Biochemist: The target is an FHA domain-containing protein from Chloroflexota.

Its sequence: MSNEPERNVFLIINQQITPLIKDVTSFGRLLDNDVVLQDESISRHHAEICSEDGKYILIDKNSTSGTFVNGRRIARCVLNSGDLISLATLQIMFVNNNSKIADHSALATNNLVLKSNRKGDPDGA

The starting nanobody: QLQLVESGGGLVQAGGSMRLSCAASRNIIDYILGWHRQAPGKQRELVAKILGSDTLYADSVKGRFTISRDNTKNTVYLQMNSLKVEDTAVYYCAARGPFSALPYWGQGTQVTVSS

Co-folded model of the target and the binder:
Amino acid sequence: MSNEPERNVFLIINQQITPLIKDVTSFGRLLDNDVVLQDESISRHHAEICSEDGKYILIDKNSTSGTFVNGRRIARCVLNSGDLISLATLQIMFVNNNSKIADHSALATNNLVLKSNRKGDPDGA
Amino acid sequence: QLQLVESGGGLVQAGGSMRLSCAASRNIIDYILGWHRQAPGKQRELVAKILGSDTLYADSVKGRFTISRDNTKNTVYLQMNSLKVEDTAVYYCAARGPFSALPYWGQGTQVTVSS
Repeated sequence: MSNEPERNVFLIINQQITPLIKDVTSFGRLLDNDVVLQDESISRHHAEICSEDGKYILIDKNSTSGTFVNGRRIARCVLNSGDLISLATLQIMFVNNNSKIADHSALATNNLVLKSNRKGDPDGA
Repeated sequence: QLQLVESGGGLVQAGGSMRLSCAASRNIIDYILGWHRQAPGKQRELVAKILGSDTLYADSVKGRFTISRDNTKNTVYLQMNSLKVEDTAVYYCAARGPFSALPYWGQGTQVTVSS
């Protein structure tokens, strides 16, 4: 019997899956971030992803090298599944299986996030 | 695959000291290393983290507990001084690689502080 389609939200960083389970997930070089990034181009507190009513908002925290979504520098951006985030030169893919993708191109299809038996969210530390 | 094995737990009187050890199966120099604890019926909580020379402690243990590591032995330590009954818990070693928020966990070691 197949499982229900997996509805989860996660990042892919350097080929590793990082579930987004907190309301706010912080990124930076310092140890008090949720995702600690050991790279000199990353600011101490570089960016955050905030969850609001099923939407995910990426916020730049006055980083030195910038925060980008699909190549565009942003201060604040609502994330869509498949968006490519760059913190300085570090690339992160955002995946949201629980959200509809607004259809405004041939490559984006509303309600076509395929049913899959993807693994569920692990508990984060 | 990283494996973590805690040791050093046991019974200790309030006010006493104890050192926990966590041996890693391979090199941990670039890992964020930490200790967490879980009392019965409670959620697991952070006790201390270390990355390089940087450390972070829970407020409840500052000044009493010290995290340290010996990279030549692939081991992380938790020195616990001035122990209180409320420090009673299973203590877990955690290790998190670069770019990952998903830690590897040890099986835990029981610390029991009696009055």

Where is the site?

Structural biologist: It spans target strand residues I13, Q16 to P19 and V35 to L37, plus loop residues N14, L31 to D34 and Q38. Numbering is sequential along each chain, without an antibody scheme. All structures and outcomes here are computed, not measured.

Biochemist: What does A101L do in the nanobody's CDR3?

Structural biologist: It is predicted to boost binding greatly. Alanine only grazes target T18 and D34, whereas leucine rests against I21, T25 and D34, probably filling vacant space. Binder D54, R96 and P98 also gain hydrogen bonds to target Q38, N33 and V36, respectively. This becomes the incumbent, the design to build on.

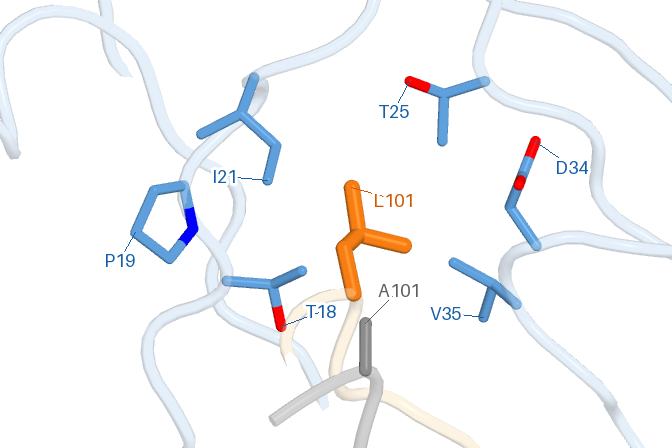
A101L, with the old side chain gray, the new one orange, and target residues including I21, T25 and D34 blue. These views use one predicted model apiece and draw its polar contacts as dashes; the description keeps to bonds found in a majority of the models.

Biochemist: And I50W/D54H/L101R, across CDR2 and CDR3?

Structural biologist: Predicted binding is sharply diminished, and the incumbent stays. Binder I50 and D54 originally lie by target L31, with D54 hydrogen-bonding to Q38. The variant cannot be placed reliably. Charged arginine may suit leucine's partly hydrophobic patch poorly, but any of the three could contribute.

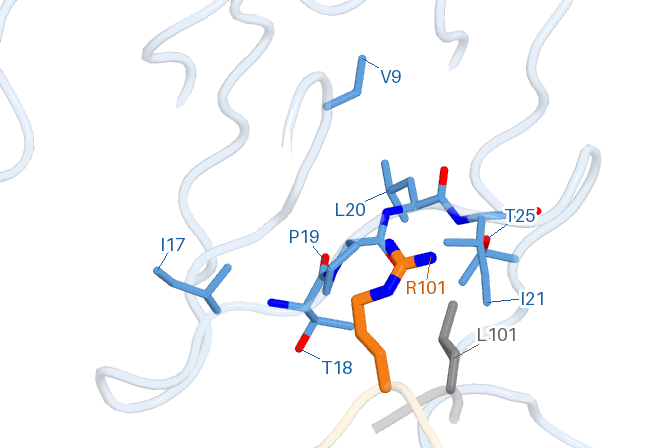
L101R overlaid on the earlier pose, near target T18, I21 and T25.

Biochemist: What about Y31F/G52D/P98G, one in each CDR?

Structural biologist: That set is predicted to diminish binding. Binder position 31 still lacks steady contact. The pose shifts, and binder D52 hydrogen-bonds to target Q38 in place of D54. Glycine keeps proline's backbone bond to target V36 but loses its packing there, and may loosen the loop.

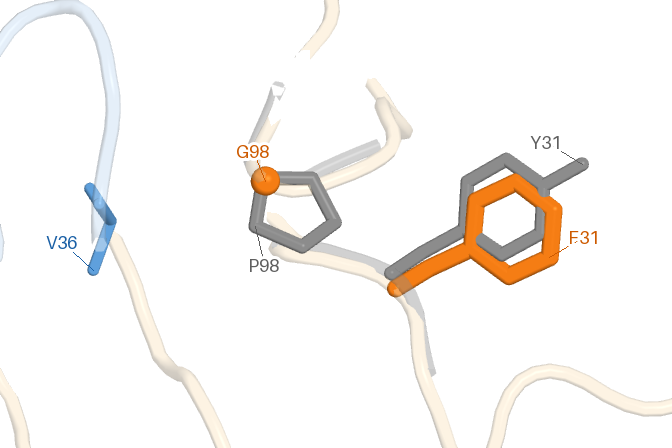
P98G and Y31F, with target V36.

Biochemist: Y31L/G52N/F99I, in the same loops?

Structural biologist: These are predicted to boost binding and are carried forward. Binder F99 packs against target I13, N14 and L37; isoleucine meets I13, Q16 and V35, keeping the backbone bond to T18. Binder L31 makes no steady contact, N52 brushes target Q38, and the D54 and R96 bonds from round one disappear. A branched side chain may fit these strands better, though its effect isn't isolated.

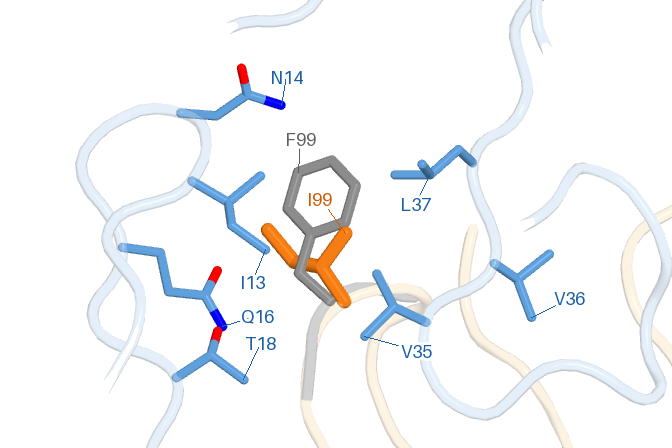
F99I among target I13, N14, Q16, V35 and L37.

Biochemist: How does I32F/S100H/L101R fare, in CDR1 and CDR3?

Structural biologist: It greatly diminishes predicted binding, leaving no dependable pose. In the incumbent, binder I32 sits against target L31 and V36, and S100 skims Q16 and D34. Larger rings could crowd those spots, and arginine is again suspect.

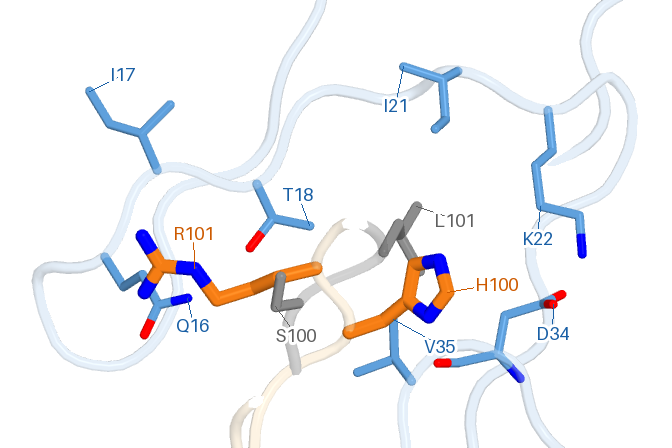
L101R and S100H overlaid on the earlier pose, near target Q16, T18 and D34.

Biochemist: And P103E alone, in CDR3?

Structural biologist: Predicted binding is essentially unchanged, so the incumbent stands. Neither side chain touches the target steadily. Binder N52 gains a hydrogen bond to target Q38, while binder L101 loses its packing against T18.

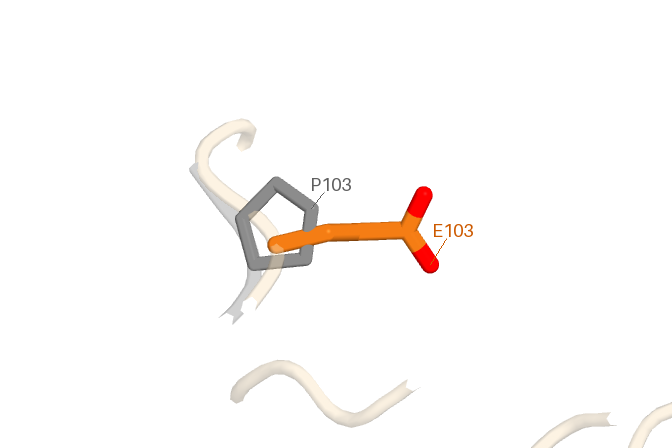
P103E, with no target residue close enough to draw.

Biochemist: What of N52T/T55F/L101R?

Structural biologist: Binding is predicted to diminish steeply. In the incumbent's CDR2, N52 and T55 only graze target Q38 and L31, while L101 nestles among target T18, I21, T25 and D34. All three arginine variants lack a trustworthy pose, which implicates that shared substitution without isolating it.

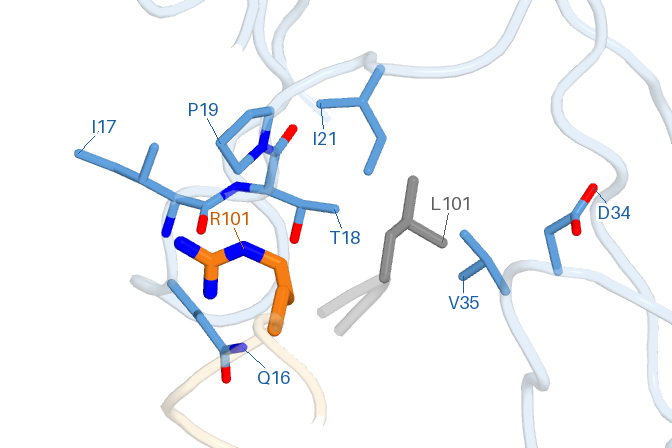
L101R overlaid on the earlier pose, beside target T18, I21 and D34.

Biochemist: I32L/N52E/R96K?

Structural biologist: This round is also predicted to diminish binding greatly. Binder L32 retains target V36 but loses L31. Binder E52 hydrogen-bonds to target Q38, K96 preserves arginine's bond to the target D34 backbone, and binder D54 gains packing on target L31. These modest changes don't explain so large a drop.

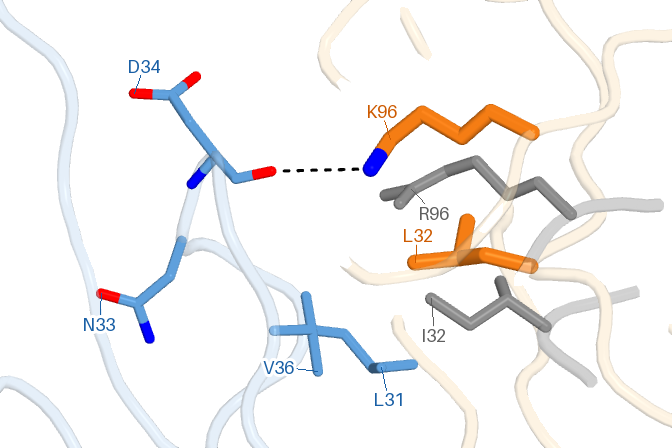
I32L and R96K, with target L31, D34 and V36.

Biochemist: How about L51V/L56K/S100D?

Structural biologist: Modelled binding diminishes severely, with no reliable placement. Both CDR2 leucines normally cover target L31, with L51 also reaching target Q38 and L56 reaching D32. Shortening one and charging the other may strip that hydrophobic cover, and the new aspartate could repel target D34.

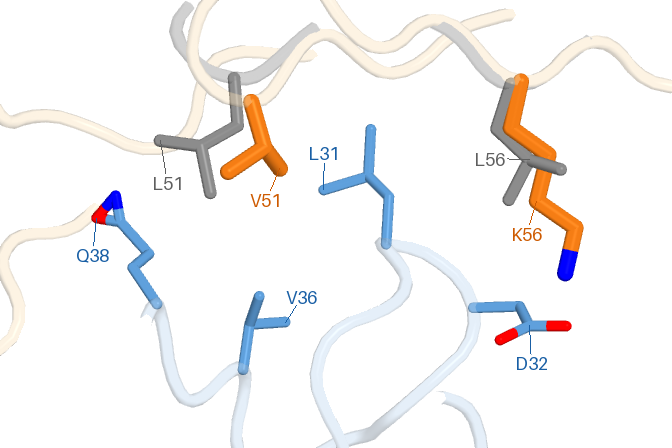
L51V and L56K overlaid on the earlier pose, by target L31, D32 and Q38.

Biochemist: What does I32L do by itself?

Structural biologist: It is predicted to diminish binding. Isoleucine's packing against target L31 and V36 fades to a light touch, and binder L102 loses target I21. The two side chains are isomers, so the position of the branch appears to matter.

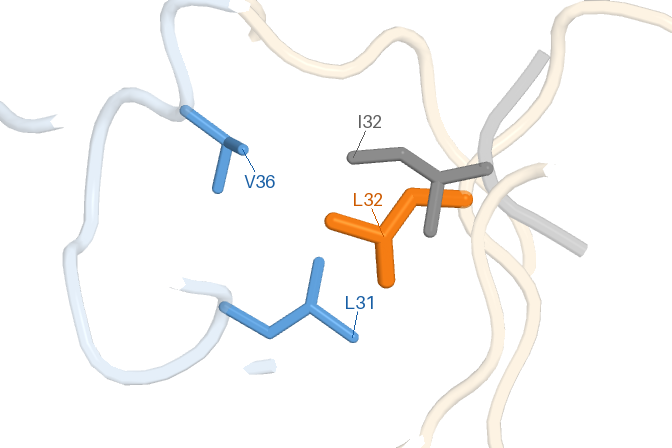
I32L beside target L31 and V36.

Biochemist: And D54T/R96F/P98A?

Structural biologist: They are predicted to diminish binding heavily, and the pose is uncertain. Binder D54 only brushes target L31 beforehand, so the others seem likelier causes. Phenylalanine's side chain cannot hydrogen-bond to the target D34 backbone, and alanine offers target V36 less surface than proline does.

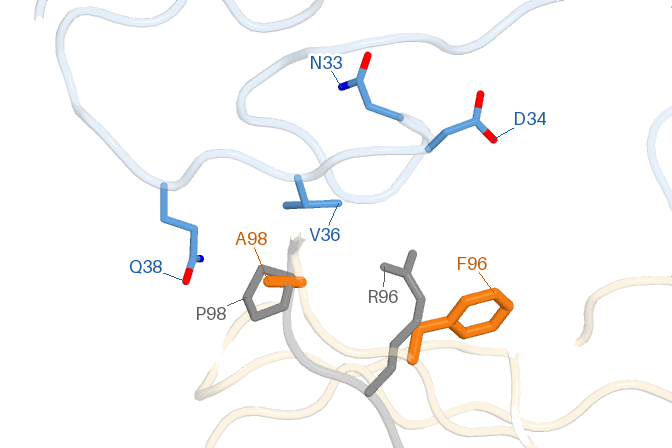
P98A and R96F, with target D34 and V36.

Biochemist: What happens with N52E/R96K/P103E?

Structural biologist: Predicted binding holds about level, and the incumbent remains. Binder E52 bonds to target Q38, K96 keeps the bond to target D34, E103 has no steady partner, and L102 loses target I21. Lysine seems an adequate stand-in for arginine here, suggesting that round eight suffers from I32L and its combination with the others.

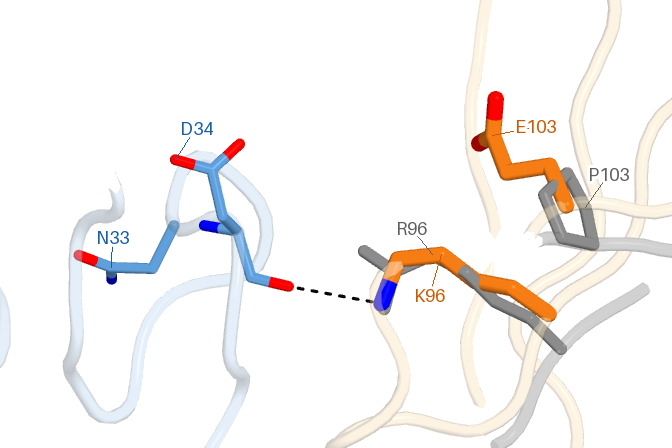
R96K and P103E, with target N33 and D34.

Biochemist: L51I/L56F/L101I?

Structural biologist: Together they are predicted to diminish binding markedly. Binder I51 keeps target L31 and Q38, but F56 loses D32 and scarcely reaches L31, while I101 loses target T25. All remain hydrophobic, so shape is probably the problem.

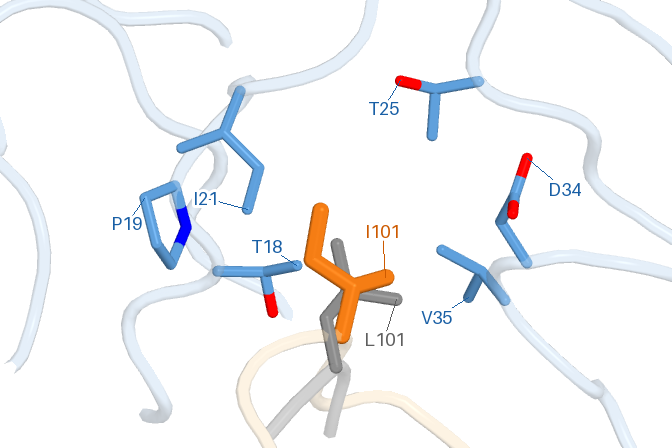
L101I among target T18, I21, T25 and D34.

Biochemist: And L51G/N52S/L102W?

Structural biologist: Expected binding is greatly diminished, and no convincing pose emerges. Glycine removes the side chain lying against target L31 and Q38, serine replaces a marginal contact with Q38, and tryptophan may be too bulky where leucine meets target I21. Their effects can't be separated.

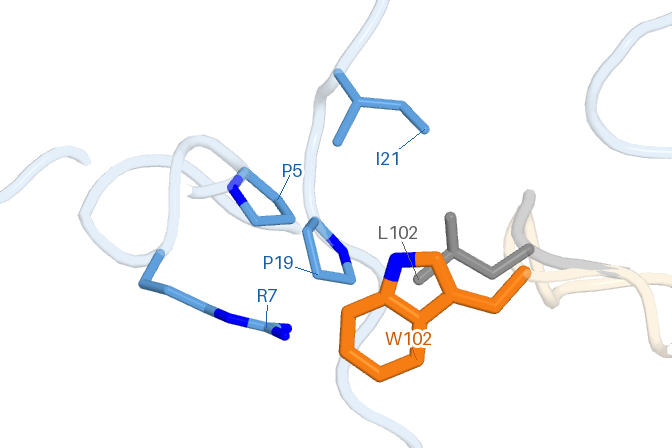
L102W overlaid on the earlier pose, near target P19 and I21.

Biochemist: What about D30N/G97N/P103E, in CDR1 and CDR3?

Structural biologist: This combination is predicted to boost binding and becomes the incumbent. Binder N97 hydrogen-bonds to target Q16, where glycine has no steady contact; positions 30 and 103 still have none. Binder L101 takes over target V35 from I99 and releases target I21 and D34. The new bond is a plausible cause, since P103E alone changes little, but D30N may contribute.

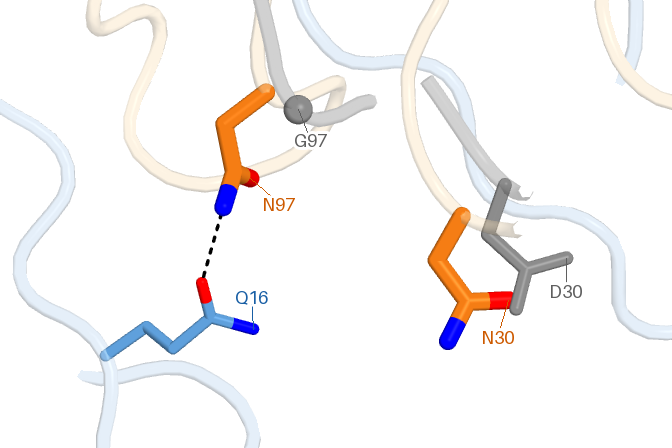
G97N and D30N, with target Q16.

Biochemist: How does L101I fare alone?

Structural biologist: Binding is predicted to diminish. Isoleucine keeps target T18 and trades V35 for I21 and D34. Binder I99 and L102 pick up target V35 and P19, while L51 loses target V36. The contacts don't clearly explain leucine's advantage.

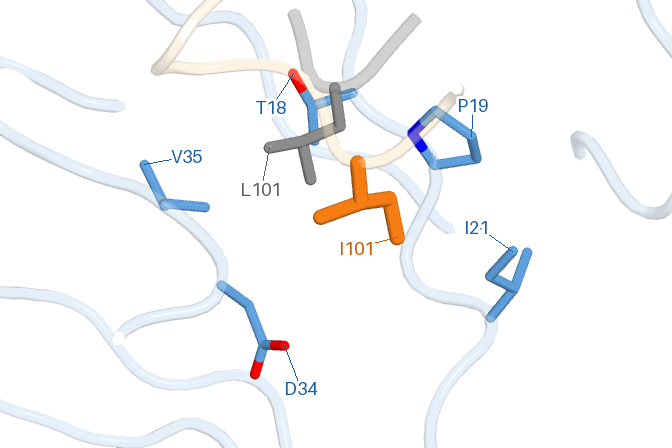
L101I, with the old binder overlaid on the new pose, near target T18, I21 and V35.

Biochemist: And I50L/T55I/P98M?

Structural biologist: These diminish predicted binding. Binder positions 50 and 55 still just skim target L31. Methionine keeps the backbone bond to target V36 but packs against Q38 instead, while binder K49 and L51 lose packing on target L31 and V36, respectively. As with glycine, losing proline's ring may be the cost.

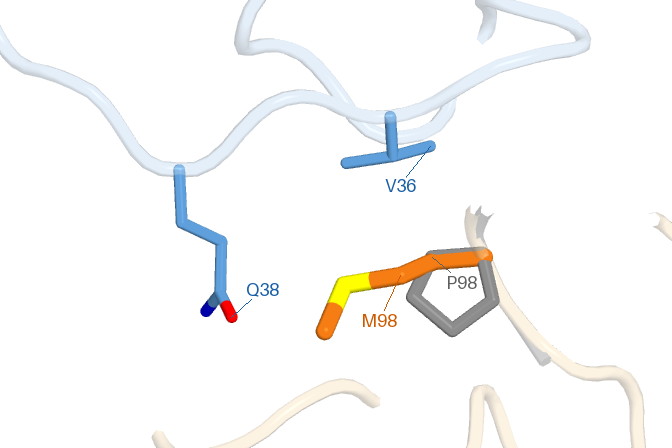
P98M beside target V36 and Q38.

Biochemist: Which design comes out best?

Structural biologist: The one carrying D30N/Y31L/G52N/G97N/F99I/A101L/P103E, which together are predicted to boost binding greatly over the start, with a confidently modelled interface.

Its sequence: QLQLVESGGGLVQAGGSMRLSCAASRNIINLILGWHRQAPGKQRELVAKILNSDTLYADSVKGRFTISRDNTKNTVYLQMNSLKVEDTAVYYCAARNPISLLEYWGQGTQVTVSS

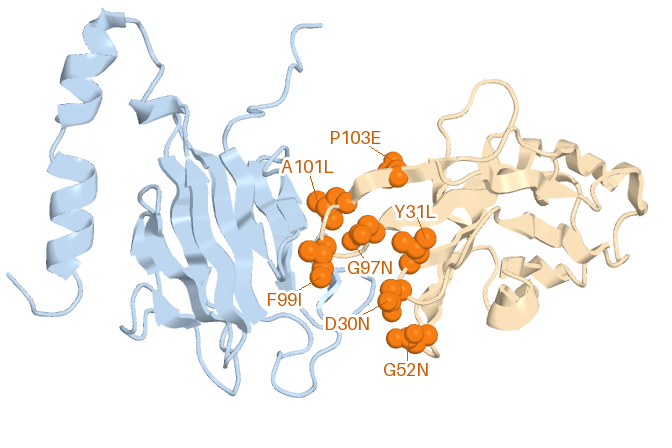
The final complex, with the target pale blue, the binder pale orange and the changed side chains as orange spheres.

Biochemist: So what does this target want?

Structural biologist: The predictions favor aliphatic side chains of particular shapes in two areas. Binder I32, L51 and L56 surround target L31. Along the strands, binder P98 lies against target V36, I99 against I13 and Q16, and L101 against T18 and V35. Single substitutions give the firmest evidence, favoring isoleucine over leucine at 32, and leucine over alanine or isoleucine at 101.

Hydrogen bonds complete the modelled interface. The backbones of binder P98 and I99 engage target V36 and T18. Basic binder K49 and R96 reach the backbones of target L31 and D34, with lysine apparently tolerated at 96, and binder asparagines 52 and 97 meet target Q38 and Q16.

On the less certain evidence of combined substitutions, the predictions favor avoiding arginine at binder 101, an aromatic at 96, replacement of proline 98, and smaller, charged or aromatic substitutes for the side chains surrounding target L31.